Scientist: The target is S-methyl-5'-thioadenosine phosphorylase from Caenorhabditis briggsae: MVKVGIIGGSGLEDPNILLNPTAISIDTPYGQPSDHLIQGTINGVECVLLARHGRKHDIMPGNVNYRANLWALYSLGVDVIIASTACGSLKEEVAPGHLLFPDSVFDRTNSRKATFFDGTFSGAPGVSHIQAHPTYNEKLRQVLISTAEKCKLVHHRTGFGVCIEGPRFSTKAESMVFKSWGASLVNMTMMPECILAKELGIPYATTALVTDYDCWKDEDQVTAASVMKVFAANVEKAKTLFIEAVAEIGKIDWSAEILQTKTAARQSIMISPDVEVEFLKVPKT

The starting design, our first template, is a 90-residue minibinder: MSEELRRQLQAAQGVDDEEMKRRSKEFLRSVKRAIEAALASGGLKRKRRRRLEFLKADIPELIEFLSGDGPFDKMLLFELLVRILDKFMR

The predicted pose of the binder on its target:
């Protein structure tokens, strides 16, 4: 049975979608995760939930320890990861309240530790030249997309985001440039999370939850109340999506996908092929 | 007036969700009272009057939202409160 990691972004910190939740604290070679990890089940599928920003949402995007978060999920036996991320939209048709399943990311971050293979931990030896395309696991993306269709959630099947360092929002000049690149989304947490999952050889996909139009669109009077209402509705949509998607993920044999992902990650490391990397071994049987 | 509003805004940070909702509503009610006083005093430029009327309409909607049990993001809420104070002070 596959074990599903869930990285909950803004509004998805509460483990109430899990049956029989149990908190576990993990220390990692890369430091401490954002919070306890919560183990439980959804529709009989084992899940591990982690609040990216902590239960109190008090960790800004640039201070999140993405390496510790992903490593902690791995160490609890997570086989695949689904995530959520709140985003601004850079396209008129991608409206507040819509979902989008990105297939790529333009990285504009500059201060984040973005690799496990930097000498911090001897179990991640050498240098990894990880392939960043495809950025997200396509099989997992298609499960999320088909689930959104089944749940009648308004969504967009493709697009790429610009991940900015933050914590400030974009200037209008920046927002207009990002839009001119053809990006659908802007956010602060897509990177390096997706690449770190690739380095661990764990299939990963994310759900973008559109909250606003960033600042490229001149909206007369967007009220604070309306922003909060869209946010709350998006949280409920994401819970619905994840509950149903986890059920569908649990029906799939991921062994070939995991083998492929772990193999690609191992092959990216510039060390002798005789050197074993424990976290990239595929369990037999 | 402005010092008290800033103090109330700062008091909404670093607390649990229910307490943040409570303190945020207290802050919002204080800002609304200040808006009403400014509108009643007269002498406002047209642009400022329009901005204050917008806030006066927005604030009750936000208080109603915070009185419910729906999910909210503390960082987003705090940023919106900061924006409300800024719009009032300008």
């Amino acid at each position: 049975m596959v074990k599903v990691g869930i990285i909950g972004g803004s509004g998805l910190e509460d483990p109430n979608i899990l049956l029989n939740p149990t908190a576990i604290s993990i220390d990692t070679p890369y430091g401490q995760p954002s919070d306890h990890l919560i183990q439980g089940t959804i529709n009989g599928v084992e899940c591990v939930l982690l609040a990216r920003h902590g239960r109190k949402h008090d960790i800004m995007p640039g201070n999140v320890n993405y390496r510790a978060n992903l490593w902690a999920l791995y160490s609890l036996g997570v086989d695949v990861i689904i995530a959520s991320t709140a985003c601004g939209s850079l396209k008129e048709e991608v409206a507040p309240g819509h979902l989008l399943f990105p297939d790529s990311v333009f990285d504009r971050t500059n201060s984040r530790k973005a690799t496990f293979f930097d000498g911090t931990f001897s179990g991640a030896p050498g240098v990894s030249h990880i392939q960043a395309h495809p950025t997200y696991n396509e099989k997992l993306r298609q499960v999320l997309i088909s689930t959104a269709e089944k749940c009648k959630l308004v969504h967009h099947r493709t697009g790429f985001g610009v991940c900015i360092e933050g914590p400030r929002f974009s200037t209008k000049a920046e927002s207009m440039v990002f839009k001119s690149w053809g990006a659908s989304l802007v956010n602060m947490t897509m990177m390096p999370e997706c690449i770190l999952a690739k380095e661990l050889g764990i299939p990963y996909a994310t759900t973008a939850l559109v909250t606003d139009y960033d600042c490229w669109k001149d909206e007369d009077q967007v009220t604070a109340a309306s922003v909060m209402k869209v946010f709350a509705a998006n949280v409920e949509k994401a819970k619905t999506l994840f509950i149903e998607a986890v059920a569908e993920i649990g029906k799939i044999d991921w062994s070939a996908e995991i083998l492929q992902t772990k193999t690609a990650a191992r092959q990216s490391i510039m060390i002798s092929p005789d050197v074993e990397v424990e976290f990239l071994k595929v369990p037999k049987t | 007036m402005s010092e008290e509003l800033r103090r109330q805004l700062q008091a909404a940070q670093g607390v649990d969700d229910e307490e943040m909702k409570r303190r945020s509503k207290e802050f919002l009610r204080s800002v609304k009272r200040a808006i009403e006083a400014a509108l009643a005093s007269g002498g406002l430029k047209r642009k400022r009057r329009r901005r204050l009327e917008f806030l006066k309409a927005d604030i009750p909607e936000l208080i109603e939202f915070l009185s419910g049990d729906g999910p909210f993001d503390k960082m987003l809420l705090f940023e919106l409160l900061v924006r409300i104070l800024d719009k009032f002070m300008r």

Where does it sit?

Colleague: Against a largely helical stretch of the target, from Gln221 to Val235, and loops carrying Ser10, His57 and Phe169. Every structure and change in binding here comes from computation, not measurement.

Scientist: The first candidate has substitutions D58Q and K74D. Binder Asp58, in helix 3, hydrogen-bonds to the backbone of target Ala224 and Ala225, while binder Lys74, in helix 4, grazes target Lys56. Do they render the binder less effective?

Colleague: Yes, far less effective, by prediction. No reliable pose emerges. Glutamine may lose the short, charged fit to that backbone, but the charge reversal at 74 could also matter.

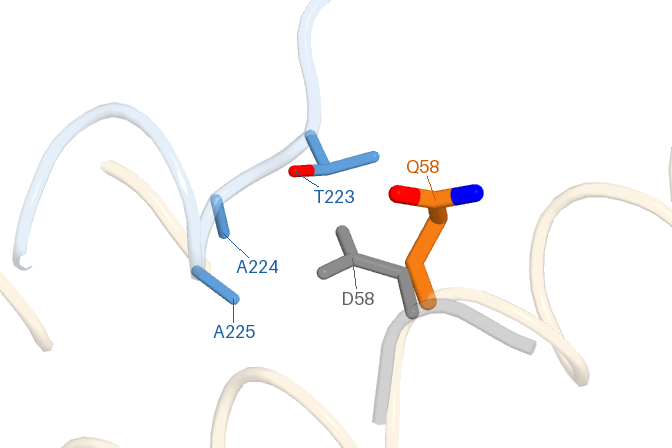
D58Q laid onto the template's pose, with the old side chain gray, the new one orange, and target Thr223, Ala224 and Ala225 blue. Throughout, dashed lines are the polar contacts of just the one model drawn; only those that persist from model to model count as bonds in the text.

Scientist: D58T replaces the same aspartate, and L77F enlarges a helix 4 leucine that brushes target Met228. Would this candidate bind any differently from the template?

Colleague: Yes, it is predicted to bind much more weakly, with no dependable placement. Threonine may be unable to reproduce aspartate's hydrogen bonds, or phenylalanine may crowd the interface.

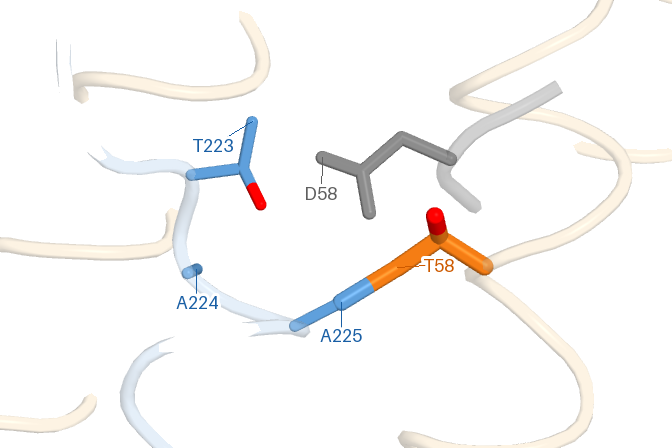
D58T beside target Thr223, Ala224 and Ala225.

Scientist: Binder Phe54, in helix 3, rests on target Gln221 and Thr223. Tell me if F54K, with K74V near target Lys56, compromises binding.

Colleague: Yes, predicted binding is severely compromised, and the pose is uncertain. Flexible, charged lysine probably replaces a flat ring poorly, though neither substitution is isolated.

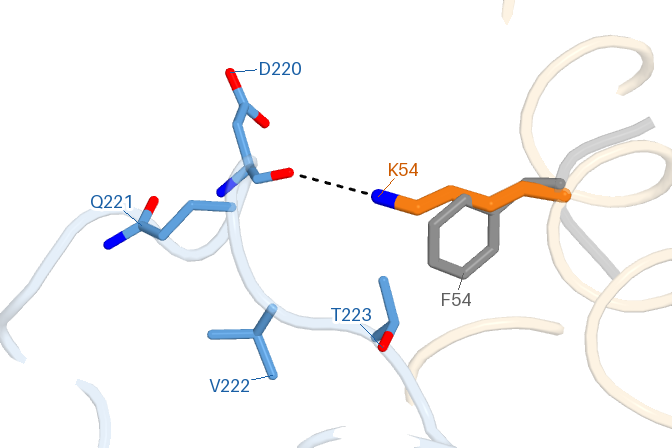
F54K with target Asp220, Gln221, Val222 and Thr223.

Scientist: Binder Gly70, in the loop before helix 4, has no lasting target contact, and binder Glu79, in that helix, lies against target Phe169. Do G70A and E79H make the binder less effective?

Colleague: No, it is predicted to be more effective, and this becomes the template. Ala70 lightly touches target Ala232, and His79 keeps the Phe169 contact. Alanine may steady the loop, or histidine may suit an aromatic neighbour better than a carboxylate does.

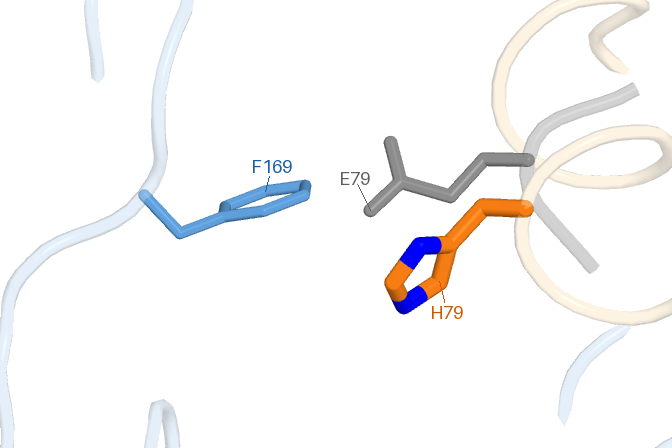
E79H beside target Phe169.

Scientist: The binder's loop residue Asp73 now hydrogen-bonds to target Ser10 and leans on target His57 and Phe231. Would D73N, with D58H at the backbone-binding aspartate, change binding?

Colleague: Yes, computed binding is far weaker, without a trustworthy pose. Both substitutions remove a hydrogen-bonding carboxylate, so either could be responsible.

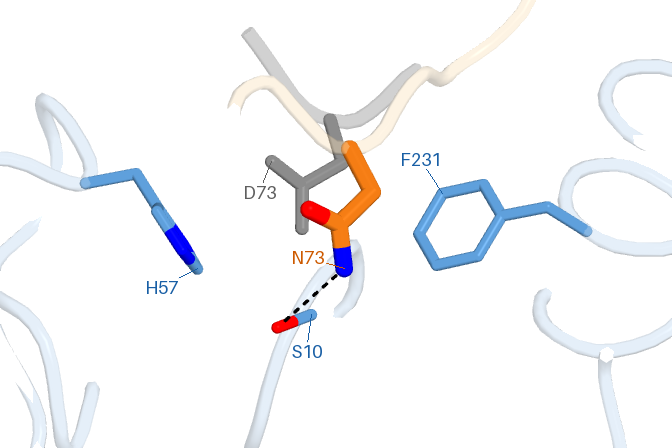
D73N among target Ser10, His57 and Phe231.

Scientist: F54I replaces the ring on target Gln221 and Thr223. L80G removes a helix 4 side chain nestled against target Ala224, Val227 and Met228. Tell me if they compromise binding.

Colleague: Yes, modelled binding is compromised. Ile54 makes no consistent contact, and Gly80 only skims target Ala224. Binder Met75 picks up target Phe169, but binder Asp58 loses its backbone hydrogen bonds, suggesting that nearby packing holds it in place.

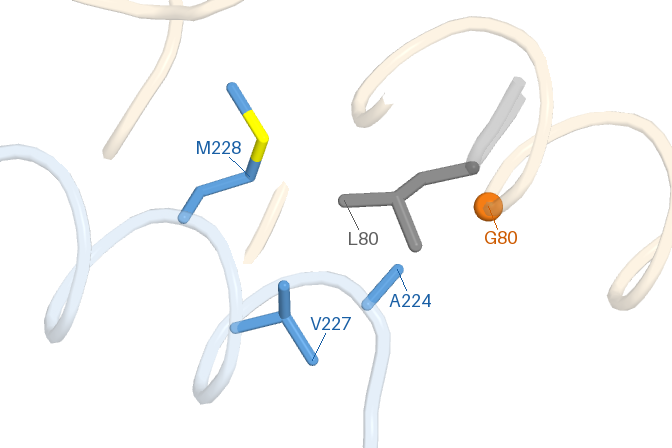
L80G facing target Ala224, Val227 and Met228.

Scientist: The binder's loop residue Phe72 sits on target Met228, and its His79 on target Phe169. Do F72M and H79L render it less effective?

Colleague: Yes, much less effective in the prediction. Leu79 still meets Phe169, but Met72 only brushes target Met228 and Phe231, and binder Leu77 loses its packing on Met228. The phenyl ring may organize that patch, although losing histidine could contribute.

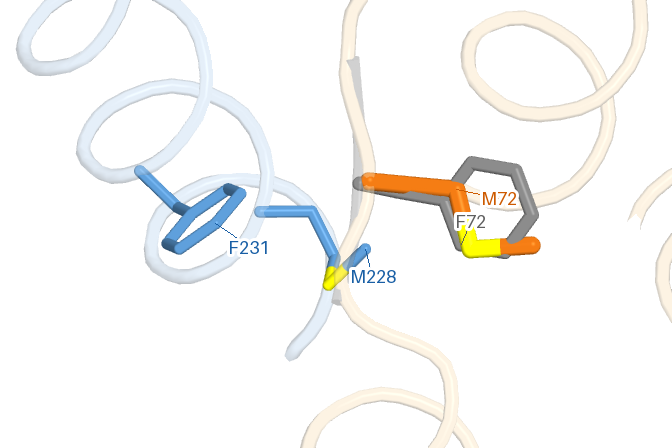
F72M near target Met228 and Phe231.

Scientist: Neither binder Arg33, in helix 2, nor Met75, in helix 4, touches the target consistently in this template. Would R33E and M75H leave it binding any differently?

Colleague: Yes, more strongly, by prediction, so both join the template. His75 lies against target His57 and hydrogen-bonds to its backbone. Binder Lys74 gains contact with His57 and a salt bridge to the target's Asp58. Histidine plausibly secures this target loop, but an indirect contribution from R33E remains possible.

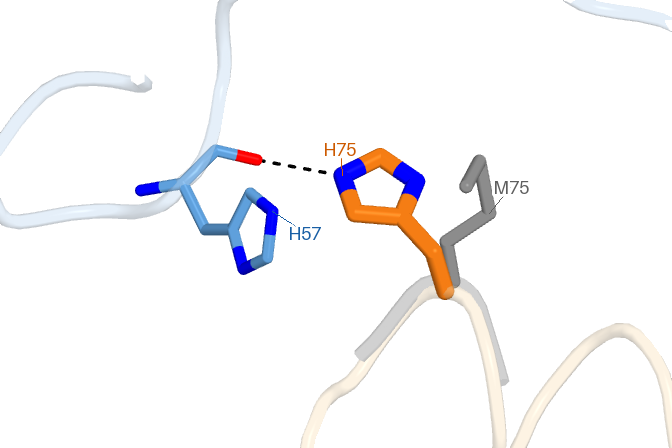
M75H beside target His57.

Scientist: In the binder's loop, Pro71 covers target Ala232 and Val235, while Asp73 now hydrogen-bonds to target His57 and touches target Phe231. Tell me if P71M and D73S compromise binding.

Colleague: Yes, predicted binding falls sharply. Met71 keeps only Val235, and Ser73 only Phe231. Binder Lys74 also lets go of target Lys56, His57 and Asp58. Proline's rigidity, aspartate's hydrogen bond or both may position the start of helix 4.

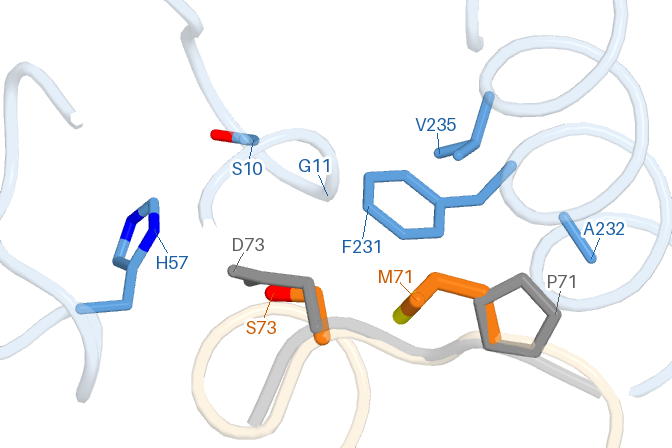
P71M and D73S with target Ser10, His57, Phe231, Ala232 and Val235.

Scientist: A70I enlarges the residue grazing target Ala232, and L80Y the one against target Ala224, Val227 and Met228. Do they make the binder less effective?

Colleague: Yes, it is expected to be far less effective. Ile70 still only grazes Ala232, and Tyr80 misses Met228. Binder Leu62 also loses Met228, while binder Phe65 and Pro71 lose Ala232. The added bulk may prop the surfaces apart.

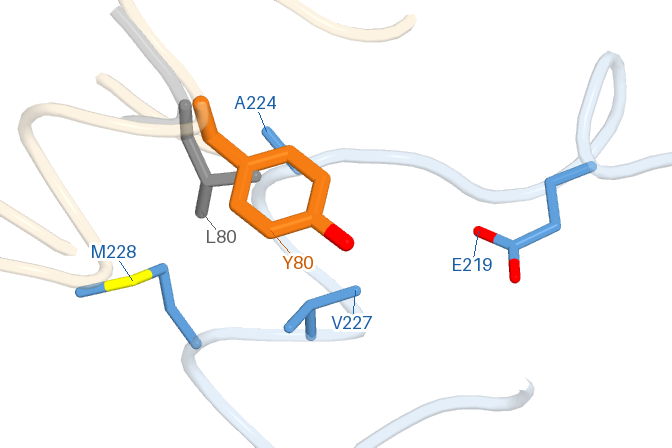
L80Y with target Glu219, Ala224, Val227 and Met228.

Scientist: Binder Lys74 hydrogen-bonds to target Lys56's backbone and pairs with target Asp58. Binder Leu76, also in helix 4, presses on target Val227, Met228 and Phe231. Would K74D and L76A alter binding?

Colleague: Yes, modelled binding is much weaker, with no reliable pose. The new aspartate probably repels the target's Asp58, and alanine may leave a hydrophobic gap.

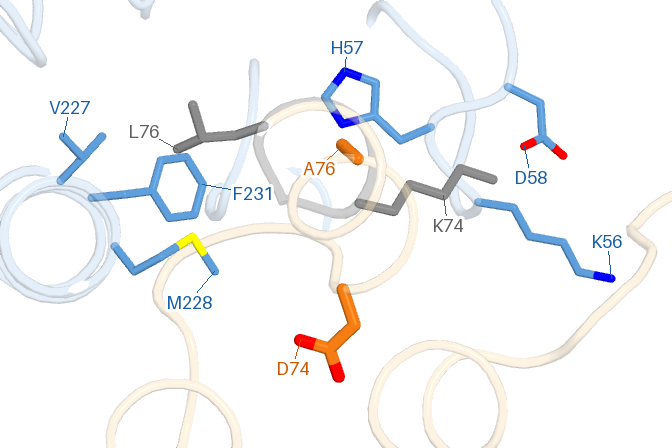
L76A and K74D laid onto the template's pose, with target Lys56, His57, Asp58, Val227, Met228 and Phe231.

Scientist: F72H and L80V both replace residues resting on target Met228. Tell me if they compromise binding.

Colleague: Yes, heavily, according to the prediction, and the binder's placement is unresolved. A more polar ring and a shorter side chain may each cover that methionine less well.

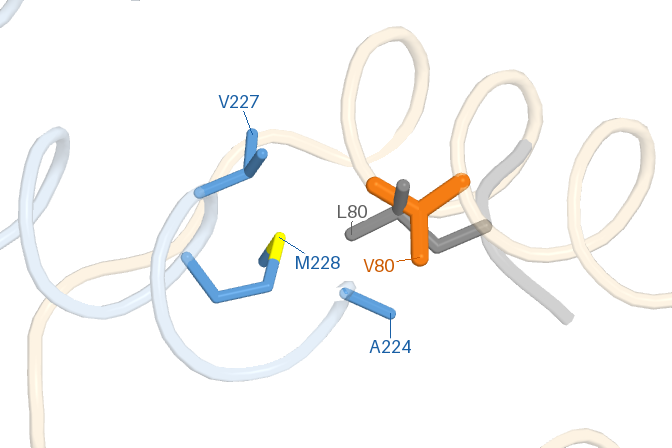
L80V facing target Ala224, Val227 and Met228.

Scientist: Binder Asp17, in helix 2, has no regular target contact, while binder His75 hydrogen-bonds to target His57. Do D17E and H75F render the binder less effective?

Colleague: Yes, less effective, as computed. Phe75 reaches more widely, across target His57, Asp58, Ile59 and Met60, but lacks the hydrogen bond, and binder Lys74 loses its salt bridge. Polar pairing seems to matter more here than coverage, though D17E's effect is not separated.

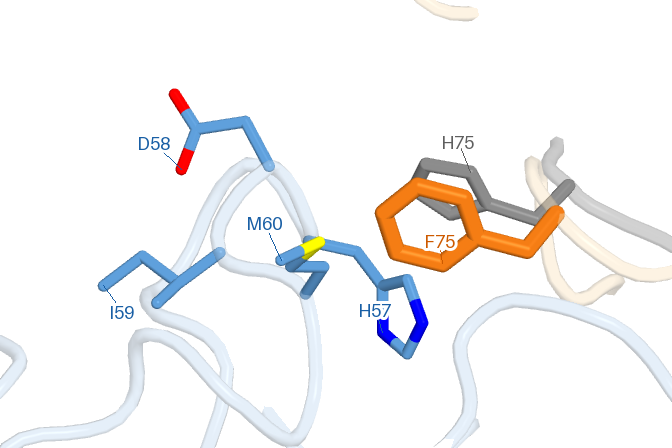
H75F with target His57, Asp58, Ile59 and Met60.

Scientist: Binder Leu76 contacts target Val227, Met228 and Phe231, and its neighbour Leu77 shares Met228. Would L76E and L77R leave binding any different?

Colleague: Yes, it is predicted to be far weaker, with no credible pose. Burying charges against this nonpolar surface is probably costly.

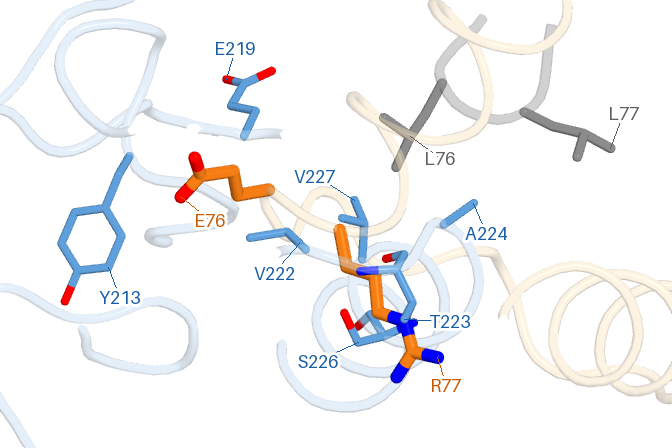
L76E and L77R laid onto the template's pose, with target residues including Tyr213, Glu219, Ala224 and Val227.

Scientist: Which design is best overall?

Colleague: The one carrying R33E, G70A, M75H and E79H, predicted to bind far better than the start: MSEELRRQLQAAQGVDDEEMKRRSKEFLRSVKEAIEAALASGGLKRKRRRRLEFLKADIPELIEFLSGDAPFDKHLLFHLLVRILDKFMR

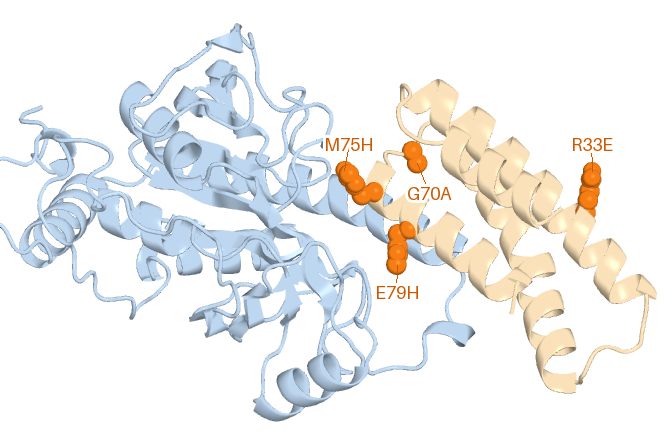
The final complex, with the target pale blue, the binder pale orange and side chains that differ from the start as orange spheres.

Scientist: What does this target want from a binder?

Colleague: The predictions favor a close-fitting hydrophobic cluster around target Met228, built from binder Leu62, Phe65, Phe72, Leu76, Leu77 and Leu80, and flanked by binder Phe54 and Pro71. Around it they favor specific polar side chains on the binder: Asp58 for the backbone of target Ala224 and Ala225, Asp73 and His75 for target His57, Lys74 for target Asp58, and His79 against target Phe169.

They disfavor charging, shrinking or overfilling the cluster, replacing its flanking rings, and giving up the hydrogen bonds or salt bridge. Because the substitutions come in pairs, each individual preference remains an inference.